# Substitutions in a nanobody directed at a DUF1540 domain-containing protein

The target was a DUF1540 domain-containing protein from the Terrabacteria group.

Target sequence: MATRVDCNARTCGYNENSKCNKKNIDVEGLFAKSKIGTFCQSFKNPHDSQNLMKEIASEMTGGDNVIHVSCSANYCVYNKDNYCSAREITVGNEEAKYRSETQCDSFKLR

Starting nanobody, numbered sequentially along the chain: DVQLVESGGGLVQPGGSLRLSCAASESVPMDSRDAWYRQGPGEQRELVAVIRVRGRTFYADSVKGRFTISRDNAKNMVYLLMSNLRPEDTAVYYCNRGPGRPWGQGTQVTVSS

Computed backbone of the complex, before any changes:
Amino acid sequence: MATRVDCNARTCGYNENSKCNKKNIDVEGLFAKSKIGTFCQSFKNPHDSQNLMKEIASEMTGGDNVIHVSCSANYCVYNKDNYCSAREITVGNEEAKYRSETQCDSFKLR
Amino acid sequence: DVQLVESGGGLVQPGGSLRLSCAASESVPMDSRDAWYRQGPGEQRELVAVIRVRGRTFYADSVKGRFTISRDNAKNMVYLLMSNLRPEDTAVYYCNRGPGRPWGQGTQVTVSS
């Protein structure tokens, strides 16, 4: 099942109008019991390297913004066999400059 | 090829303190973080502390106010200072930098009641 991903991390090159436009993303959160232990592994800041801009462009969706979310957060209620079963999630930290500064704000401990 | 080696565990009385160390073979990448996890007897592993690349820290509720994670970038070391230890803190403690990285053997902390 695909998930609608709202994203507040405006520095991510896949972020367009507060929505994730990457076809597939990975959320890391193994053994986390709160959202602060999660982050979007797929986050890329195009200002970190010039070659990232081409990579990001090749991985953007056509704008339907329903994407496949793999997730290692085994204690999250929405995690089904390492995939997100939520219909909609929010990825946060507006001030993130690096992927490890992001988080899944929709995380819910099971 | 980053190797993380945990050390500093031991036997301590309730209320005591320990400092765990995590030695890395290379410096922290700008897009990563350092974290401490623990697994007690018969329990599932849990994340207990995180230090992000720009130094912001986060803690599990069960250890907040008692544990402090810190990093020395010059020495490629990550530390977990554990204070006011309780029997419930008895566990093998692991450090890890992210998904897909193998776990080390960890370091045993035993708080004897």
């Amino acid at each position: 099942m695909a998930t609608r991903v709202d994203c507040n991390a405006r520095t991510c090159g896949y972020n367009e109008n507060s929505k994730c436009n990457k076809k597939n993303i990975d959320v890391e959160g193994l053994f986390a019991k709160s959202k602060i232990g999660t982050f979007c592994q797929s986050f890329k800041n195009p200002h970190d390297s010039q070659n990232l801009m081409k990579e990001i462009a090749s991985e953007m969706t056509g704008g339907d913004n329903v994407i496949h979310v793999s997730c290692s957060a085994n204690y999250c209620v929405y995690n089904k066999d390492n995939y997100c079963s939520a219909r909609e999630i929010t990825v946060g930290n507006e001030e993130a400059k690096y992927r490890s500064e992001t988080q899944c704000d929709s995380f819910k401990l099971r | 090829d980053v190797q993380l080696v945990e050390s500093g565990g031991g036997l301590v009385q309730p209320g005591g303190s320990l400092r765990l160390s995590c030695a890395a073979s290379e410096s922290v990448p700008m897009d990563s973080r350092d974290a401490w996890y623990r697994q007690g007897p018969g329990e599932q592993r849990e994340l207990v502390a995180v230090i992000r690349v720009r130094g912001r820290t986060f803690y599990a509720d069960s250890v907040k106010g008692r544990f402090t994670i810190s990093r020395d970038n010059a020495k490629n070391m990550v530390y977990l200072l554990m204070s006011n230890l309780r029997p419930e803190d008895t566990a093998v403690y692991y450090c890890n930098r992210g998904p897909g990285r193998p776990w080390g053997q960890g370091t045993q902390v035993t708080v004897s009641s």

All structures and binding outcomes described here were computed, and none was measured by experiment.

1. V53G removed the side chain of Val53 in CDR2, which rested against the target's Tyr98. The variant was predicted to bind far worse than the starting design, which remained the current lead. No reliable pose emerged. Glycine may have cost both a nonpolar contact and some loop rigidity.

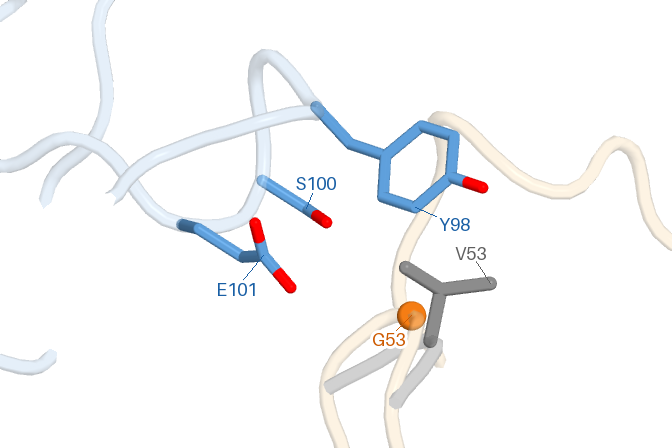
V53G beside target Tyr98, Ser100 and Glu101, with the old side chain in gray, the new in orange and target residues in blue. Dashes in these pictures mark polar contacts in a single prediction; a bond that most other predictions lack is treated as absent in the text.

2. D31K reversed the charge of Asp31 in CDR1, which lay against target Arg99 and formed a salt bridge and a backbone hydrogen bond with it. Predicted affinity fell sharply, and the complex could not be modelled with confidence. Lysine probably turned an attraction to the arginine into repulsion.

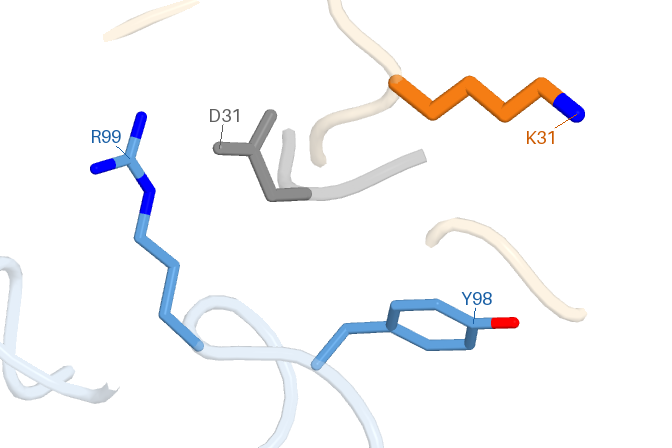
D31K near target Tyr98 and Arg99, with the variant laid onto the earlier design's pose.

3. D31S replaced the same partner of target Arg99, while P99H changed a CDR3 proline that touched target Glu28. The modelled interaction became much weaker, with no dependable pose. Loss of the salt bridge was a plausible cause, although the histidine may have contributed.

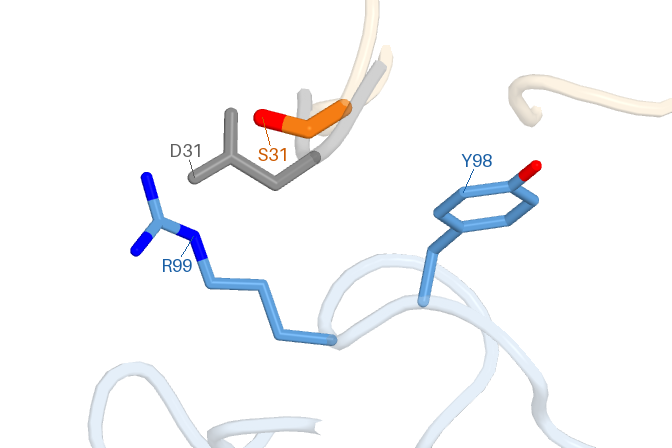
D31S near target Tyr98 and Arg99.

4. F58D put a small acid in place of Phe58 in CDR2, which lay against target Ile36. This variant was predicted to bind better and became the current lead. Asp58 still touched Ile36, and the binder's Arg52 gained a hydrogen bond to that residue's backbone. Framework Leu47 exchanged its contact with target Ala32 for one with Ile36. Aspartate is an unlikely partner for isoleucine, so the benefit may have been indirect, perhaps through positioning Arg52.

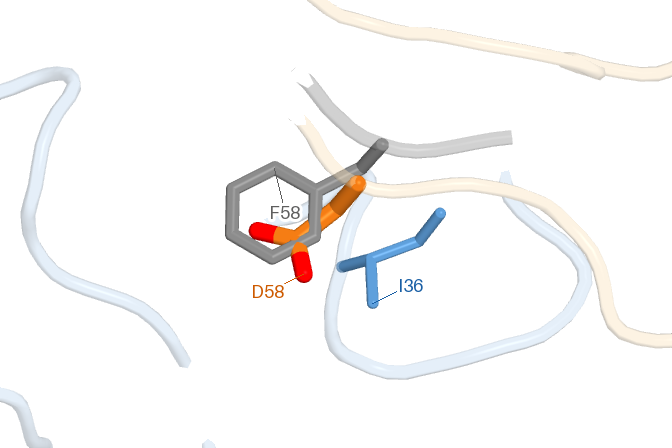
F58D beside target Ile36.

5. D58N exchanged the new aspartate beside target Ile36 for its neutral amide. Predicted affinity was far lower than for the current lead. Asn58 still met Ile36, so the contacts did not explain the loss. Since aspartate outperformed both phenylalanine and the similarly sized asparagine, its charge probably mattered, possibly by balancing the arginines of CDR2.

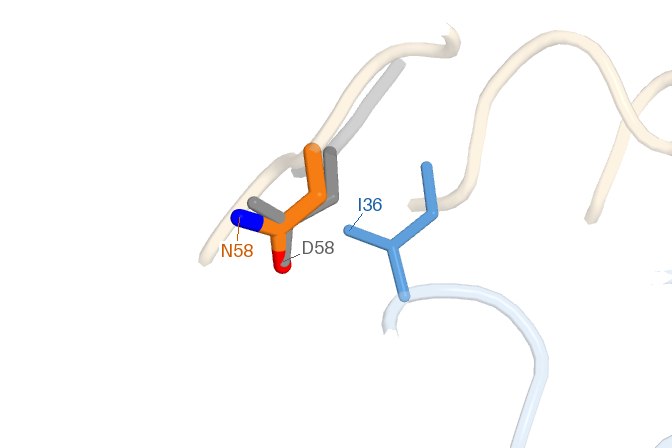
D58N beside target Ile36.

6. D31I replaced the salt-bridge partner of target Arg99. It came with R52G, at a CDR2 arginine that touched target Glu101 and hydrogen-bonded to the backbone of Ile36 and Ser100. The pair was predicted to bind far worse and yielded no trustworthy pose. Neither new side chain could supply the former polar interactions, and either loss might have sufficed.

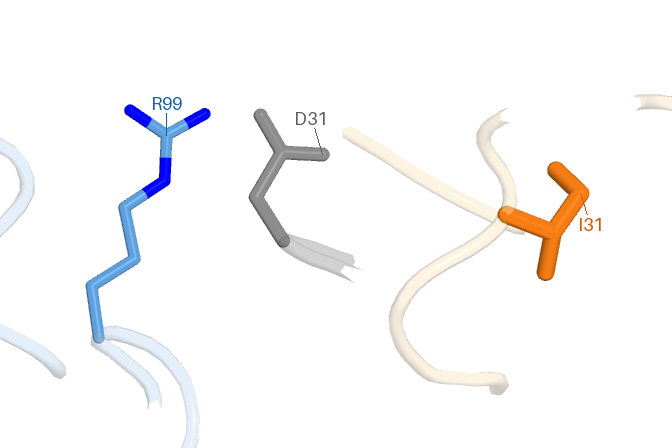
D31I near target Arg99, with the variant laid onto the earlier design's pose.

7. D31N neutralized the aspartate facing target Arg99, and Y59R replaced a CDR2 tyrosine that only grazed target Ile36. The modelled interaction weakened greatly, leaving the pose uncertain. Asparagine preserves aspartate's shape, which again suggested a need for the charge, but the added arginine could not be excluded as a cause.

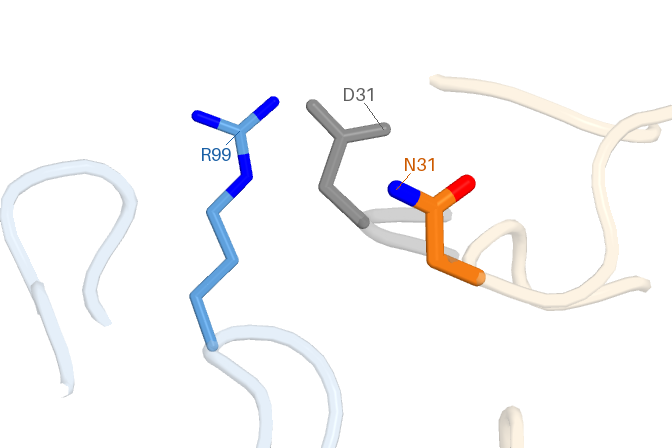
D31N near target Arg99, with the variant laid onto the earlier design's pose.

8. D58E lengthened the acid beside target Ile36. In CDR3, P99N replaced the proline touching target Glu28, and G100R enlarged a residue with no stable target contact. Predicted affinity was much lower, and no convincing pose was found. A displaced carboxylate or a reshaped, more positive CDR3 could each have been responsible.

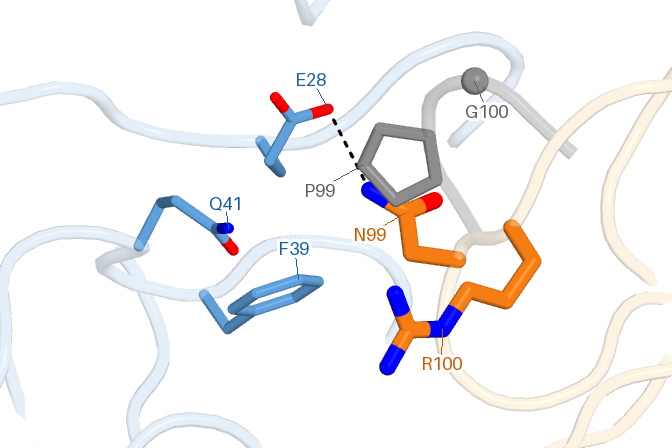
P99N and G100R near target Glu28, Phe39 and Gln41.

9. S32Y enlarged a CDR1 serine that made a backbone hydrogen bond with target Ser100. R52M removed the arginine engaging target Ile36, Ser100 and Glu101, and D58N neutralized the acid beside Ile36. The variant was predicted to bind far worse. Tyr32 only brushed target Arg99 and Ser100, Met52 scarcely reached Ser100, and Asn58 stayed against Ile36. The backbone hydrogen bond from the binder's Asp31 moved from Arg99 to Ser100. The lost bonds at positions 32 and 52 may have hurt, but D58N alone had already caused a large drop.

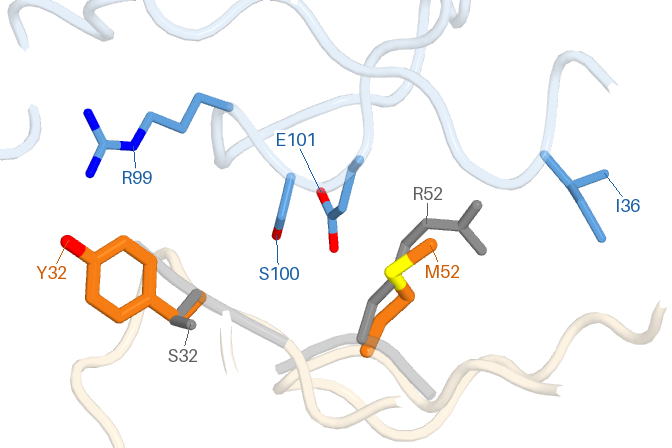
R52M and S32Y near target Ile36, Arg99, Ser100 and Glu101.

10. S32R placed a long, positive side chain on the CDR1 residue hydrogen-bonded to target Ser100. The modelled interaction was much weaker, and no pose could be assigned reliably. Together with the tyrosine variant, this suggested little room at position 32. Repulsion from target Arg99 may have added to the penalty.

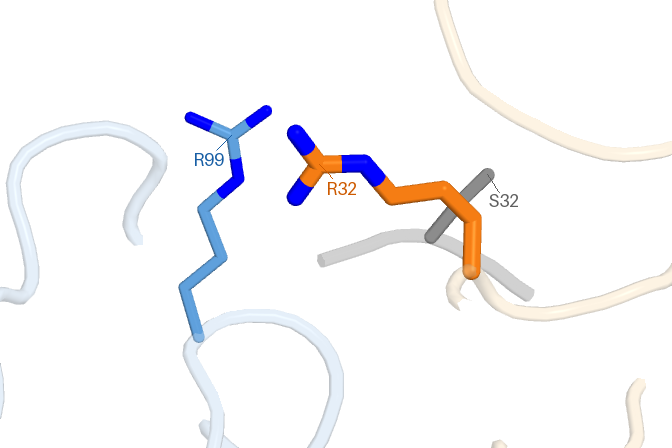
S32R near target Arg99, with the variant laid onto the earlier design's pose.

11. R33W, R52F and R54Y made a set of binder arginines aromatic. Arg33 in CDR1 had hydrogen-bonded to the backbone of target Gly37 and touched Phe39 and Ser100, while Arg52 had bonded to the backbone of Ile36 and Ser100. Arg54 in CDR2 had lain along target Lys97 and Tyr98, bonded to the Glu95 backbone and formed a salt bridge with Glu101. Predicted affinity dropped steeply, with no credible pose. The rings presumably could not reproduce this polar network, though the individual costs were unresolved.

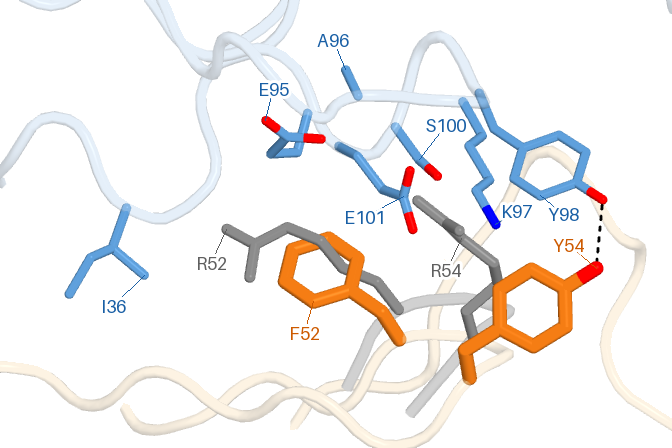
R54Y and R52F near target Ile36, Glu95, Lys97, Tyr98, Ser100 and Glu101.

12. V53L enlarged the CDR2 valine resting on target Tyr98. The variant was predicted to bind far worse. Leu53 retained that contact, and the binder's Pro99 gained one with target Leu30, so the contacts offered no clear explanation. Touching Tyr98 was evidently not enough, and leucine may have suited the loop's shape poorly.

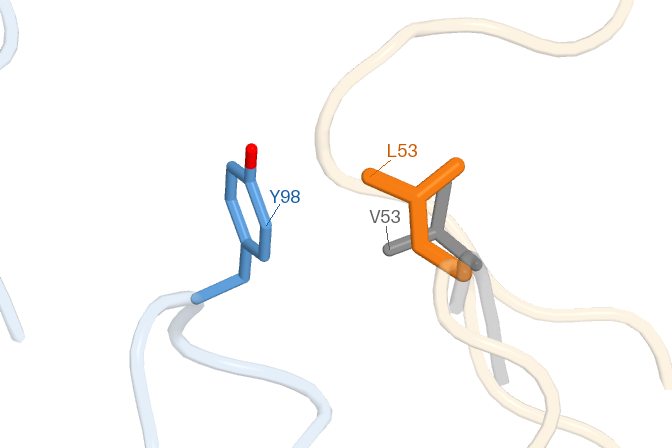
V53L beside target Tyr98.

13. V53G again removed the valine against target Tyr98, this time with G100D, at a CDR3 glycine lacking any stable target contact. The modelled interaction grew stronger, and both substitutions entered the current lead. Neither new residue touched the target consistently. The binder's Asp31 now met Tyr98, while its Arg33 lost contact with Ser100 and its Leu47 with Ile36. V53G had been very unfavorable in the starting design, so its effect apparently depended on context, whether Asp100, the previously adopted Asp58 or both.

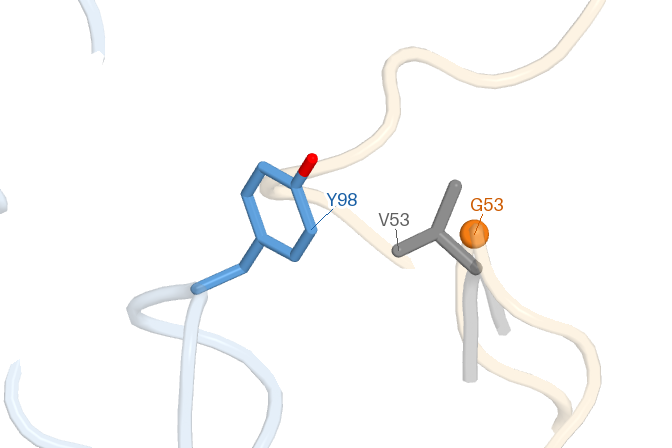
V53G beside target Tyr98.

14. D31W replaced the aspartate contacting target Tyr98 and Arg99, and R52H shortened the arginine bonded to the backbone of target Ile36 and Ser100. R56Y changed a CDR2 arginine that only skimmed target Asn93 and Glu101. Predicted affinity was far below that of the current lead, and the pose was indeterminate. The missing salt bridge and histidine's shorter reach were likely factors, but could not be separated.

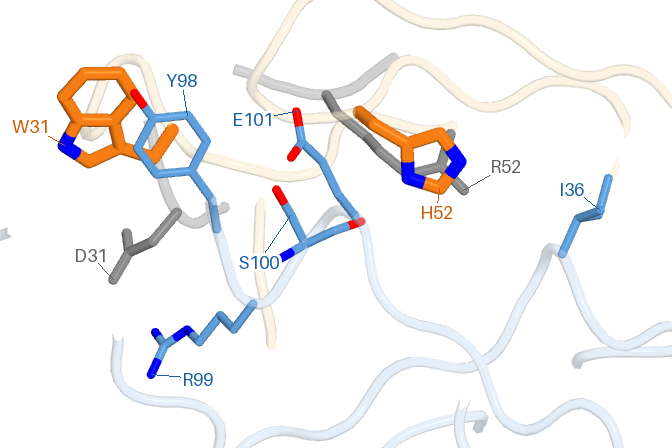
R52H and D31W near target Ile36, Tyr98, Arg99, Ser100 and Glu101.

15. M30F changed the CDR1 methionine against target Tyr98, and P99L changed the CDR3 proline, which by then touched target Glu28 and Leu30. The variant was predicted to bind worse. Both new residues kept those contacts, and the binder's Leu47 regained target Ile36. The backbone hydrogen bond to target Ser100 passed from the binder's Ser32 to Gly53. The bulkier side chains may have shifted the loops without improving the fit.

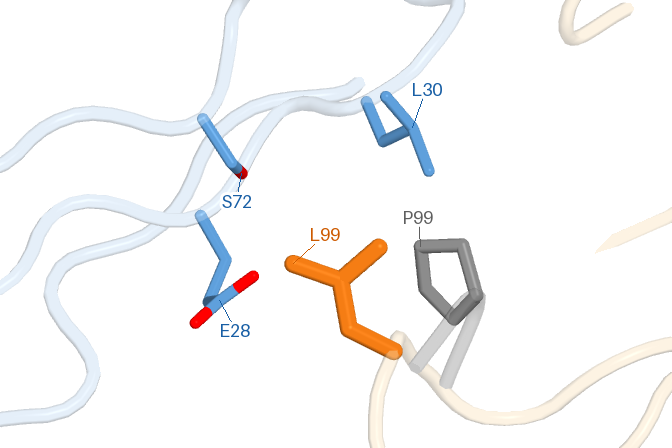
P99L near target Glu28, Leu30 and Ser72.

16. P99G removed the proline ring that lay against target Glu28 and Leu30. The modelled interaction became weaker. Gly99 made only glancing contact with Glu28, and the binder's Asp31 lost its salt bridge to target Arg99. Backbone hydrogen bonds to target Ser100 now came from Asp31 and Gly53 instead of Ser32. A looser CDR3 may have let the binder settle differently, at the expense of the salt bridge.

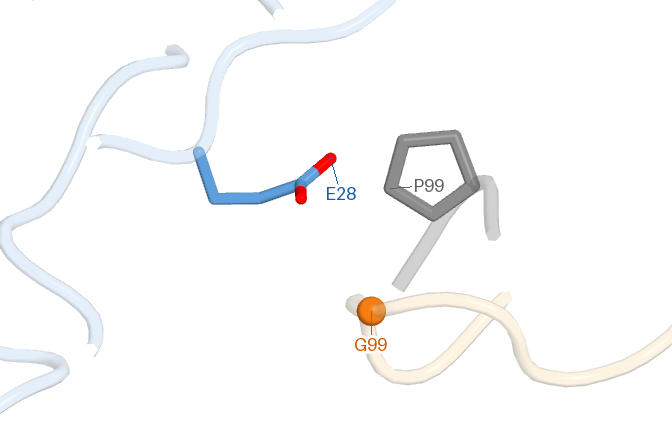
P99G near target Glu28, with the old binder laid onto the new pose.

17. V28P in CDR1 and G98D in CDR3 altered residues without stable target contacts, and P99G again removed the proline touching target Glu28 and Leu30. Predicted affinity was higher, and all three substitutions were carried forward. Asp98 lay against target Phe39, Gly99 just grazed Glu28, and Pro28 made no lasting contact. The binder's Asp31 kept its salt bridge and gained a backbone hydrogen bond to target Ser100. Because P99G alone had been unfavorable, the gain appeared to require one or both companions, perhaps through a stiffer CDR1 or the new Phe39 contact.

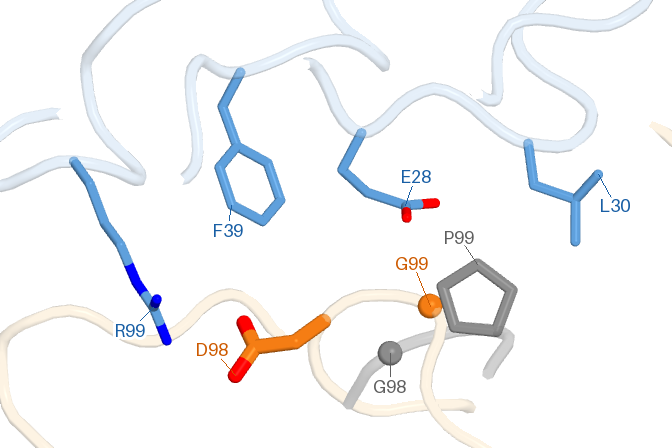
G98D and P99G near target Glu28, Leu30, Phe39 and Arg99.

18. R33Q replaced the arginine engaging target Gly37 and Phe39, and D58L replaced the acid beside target Ile36. R54D reversed the charge of the arginine that lay along target Lys97 and Tyr98 and paired with Glu101. The variant was predicted to bind far worse, without a well-defined pose. Aspartate at position 54 might have suited Lys97 but would be expected to repel Glu101. The other substitutions could have been equally damaging.

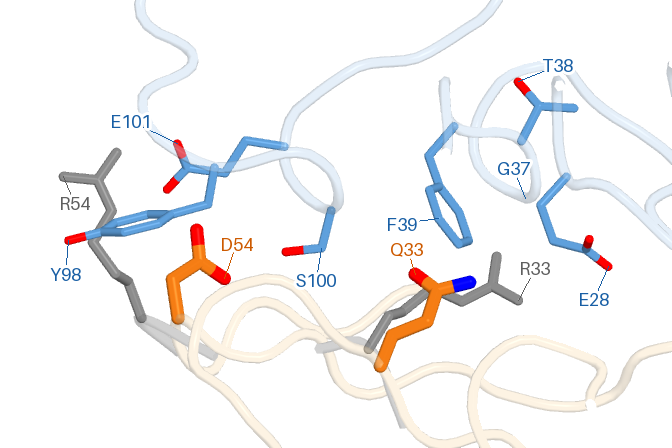
R33Q and R54D near target Glu28, Gly37, Phe39, Tyr98, Ser100 and Glu101.

19. D98E lengthened the CDR3 aspartate resting on target Phe39. Predicted affinity was lower, and the current lead was retained. Glu98 left Phe39 and formed a salt bridge with target Arg99. The binder's Gly53 and Arg54 gained hydrogen bonds to target Ser100 and Glu95, respectively, but its Ser32 lost the bond to Ser100 and its Leu47 the contact with Gly37. The new interactions apparently did not repay those they displaced.

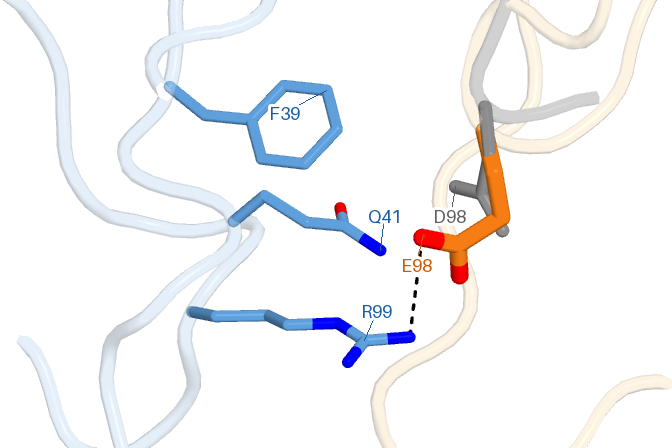
D98E near target Phe39, Gln41 and Arg99.

The best design overall was variant 17, carrying V28P, V53G, F58D, G98D, P99G and G100D. It was predicted to bind far better than the starting nanobody, and its interface was modelled with confidence.

Final sequence: DVQLVESGGGLVQPGGSLRLSCAASESPPMDSRDAWYRQGPGEQRELVAVIRGRGRTDYADSVKGRFTISRDNAKNMVYLLMSNLRPEDTAVYYCNRDGDRPWGQGTQVTVSS

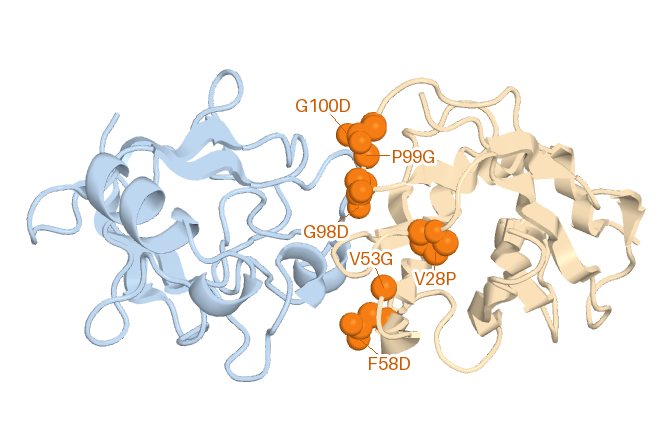
The whole final complex, with the target in pale blue, the binder in pale orange and the side chains that differ from the start as orange spheres.

The predictions favored a binder that met the target's Tyr98 to Glu101 stretch with complementary charges and backbone hydrogen bonds. This meant an acid at binder position 31 for Arg99, a small residue at 32 for Ser100, and methionine at 30 against Tyr98. Arginines at 33, 52 and 54 engaged the target's Gly37, Ile36 and Ser100 backbone and its Glu101, although they were only ever replaced in combination. Short acids were favored at binder position 58, beside Ile36, and at 98, against Phe39.

The framework carried the rest of the modelled interface and was never varied. Its Tyr37, Arg45, Leu47 and Trp103 surrounded target Phe31, Glu46 paired with target Lys33, and Gln44 and Arg45 met target Tyr75.

The predictions argued against removing the charge at binder position 31 or 58, enlarging 32 or 53, lengthening the acid at 98, or exchanging the interface arginines for aromatic residues. Glycine at 53 or 99 was favored only in company with other substitutions, and neither should be assumed to help alone.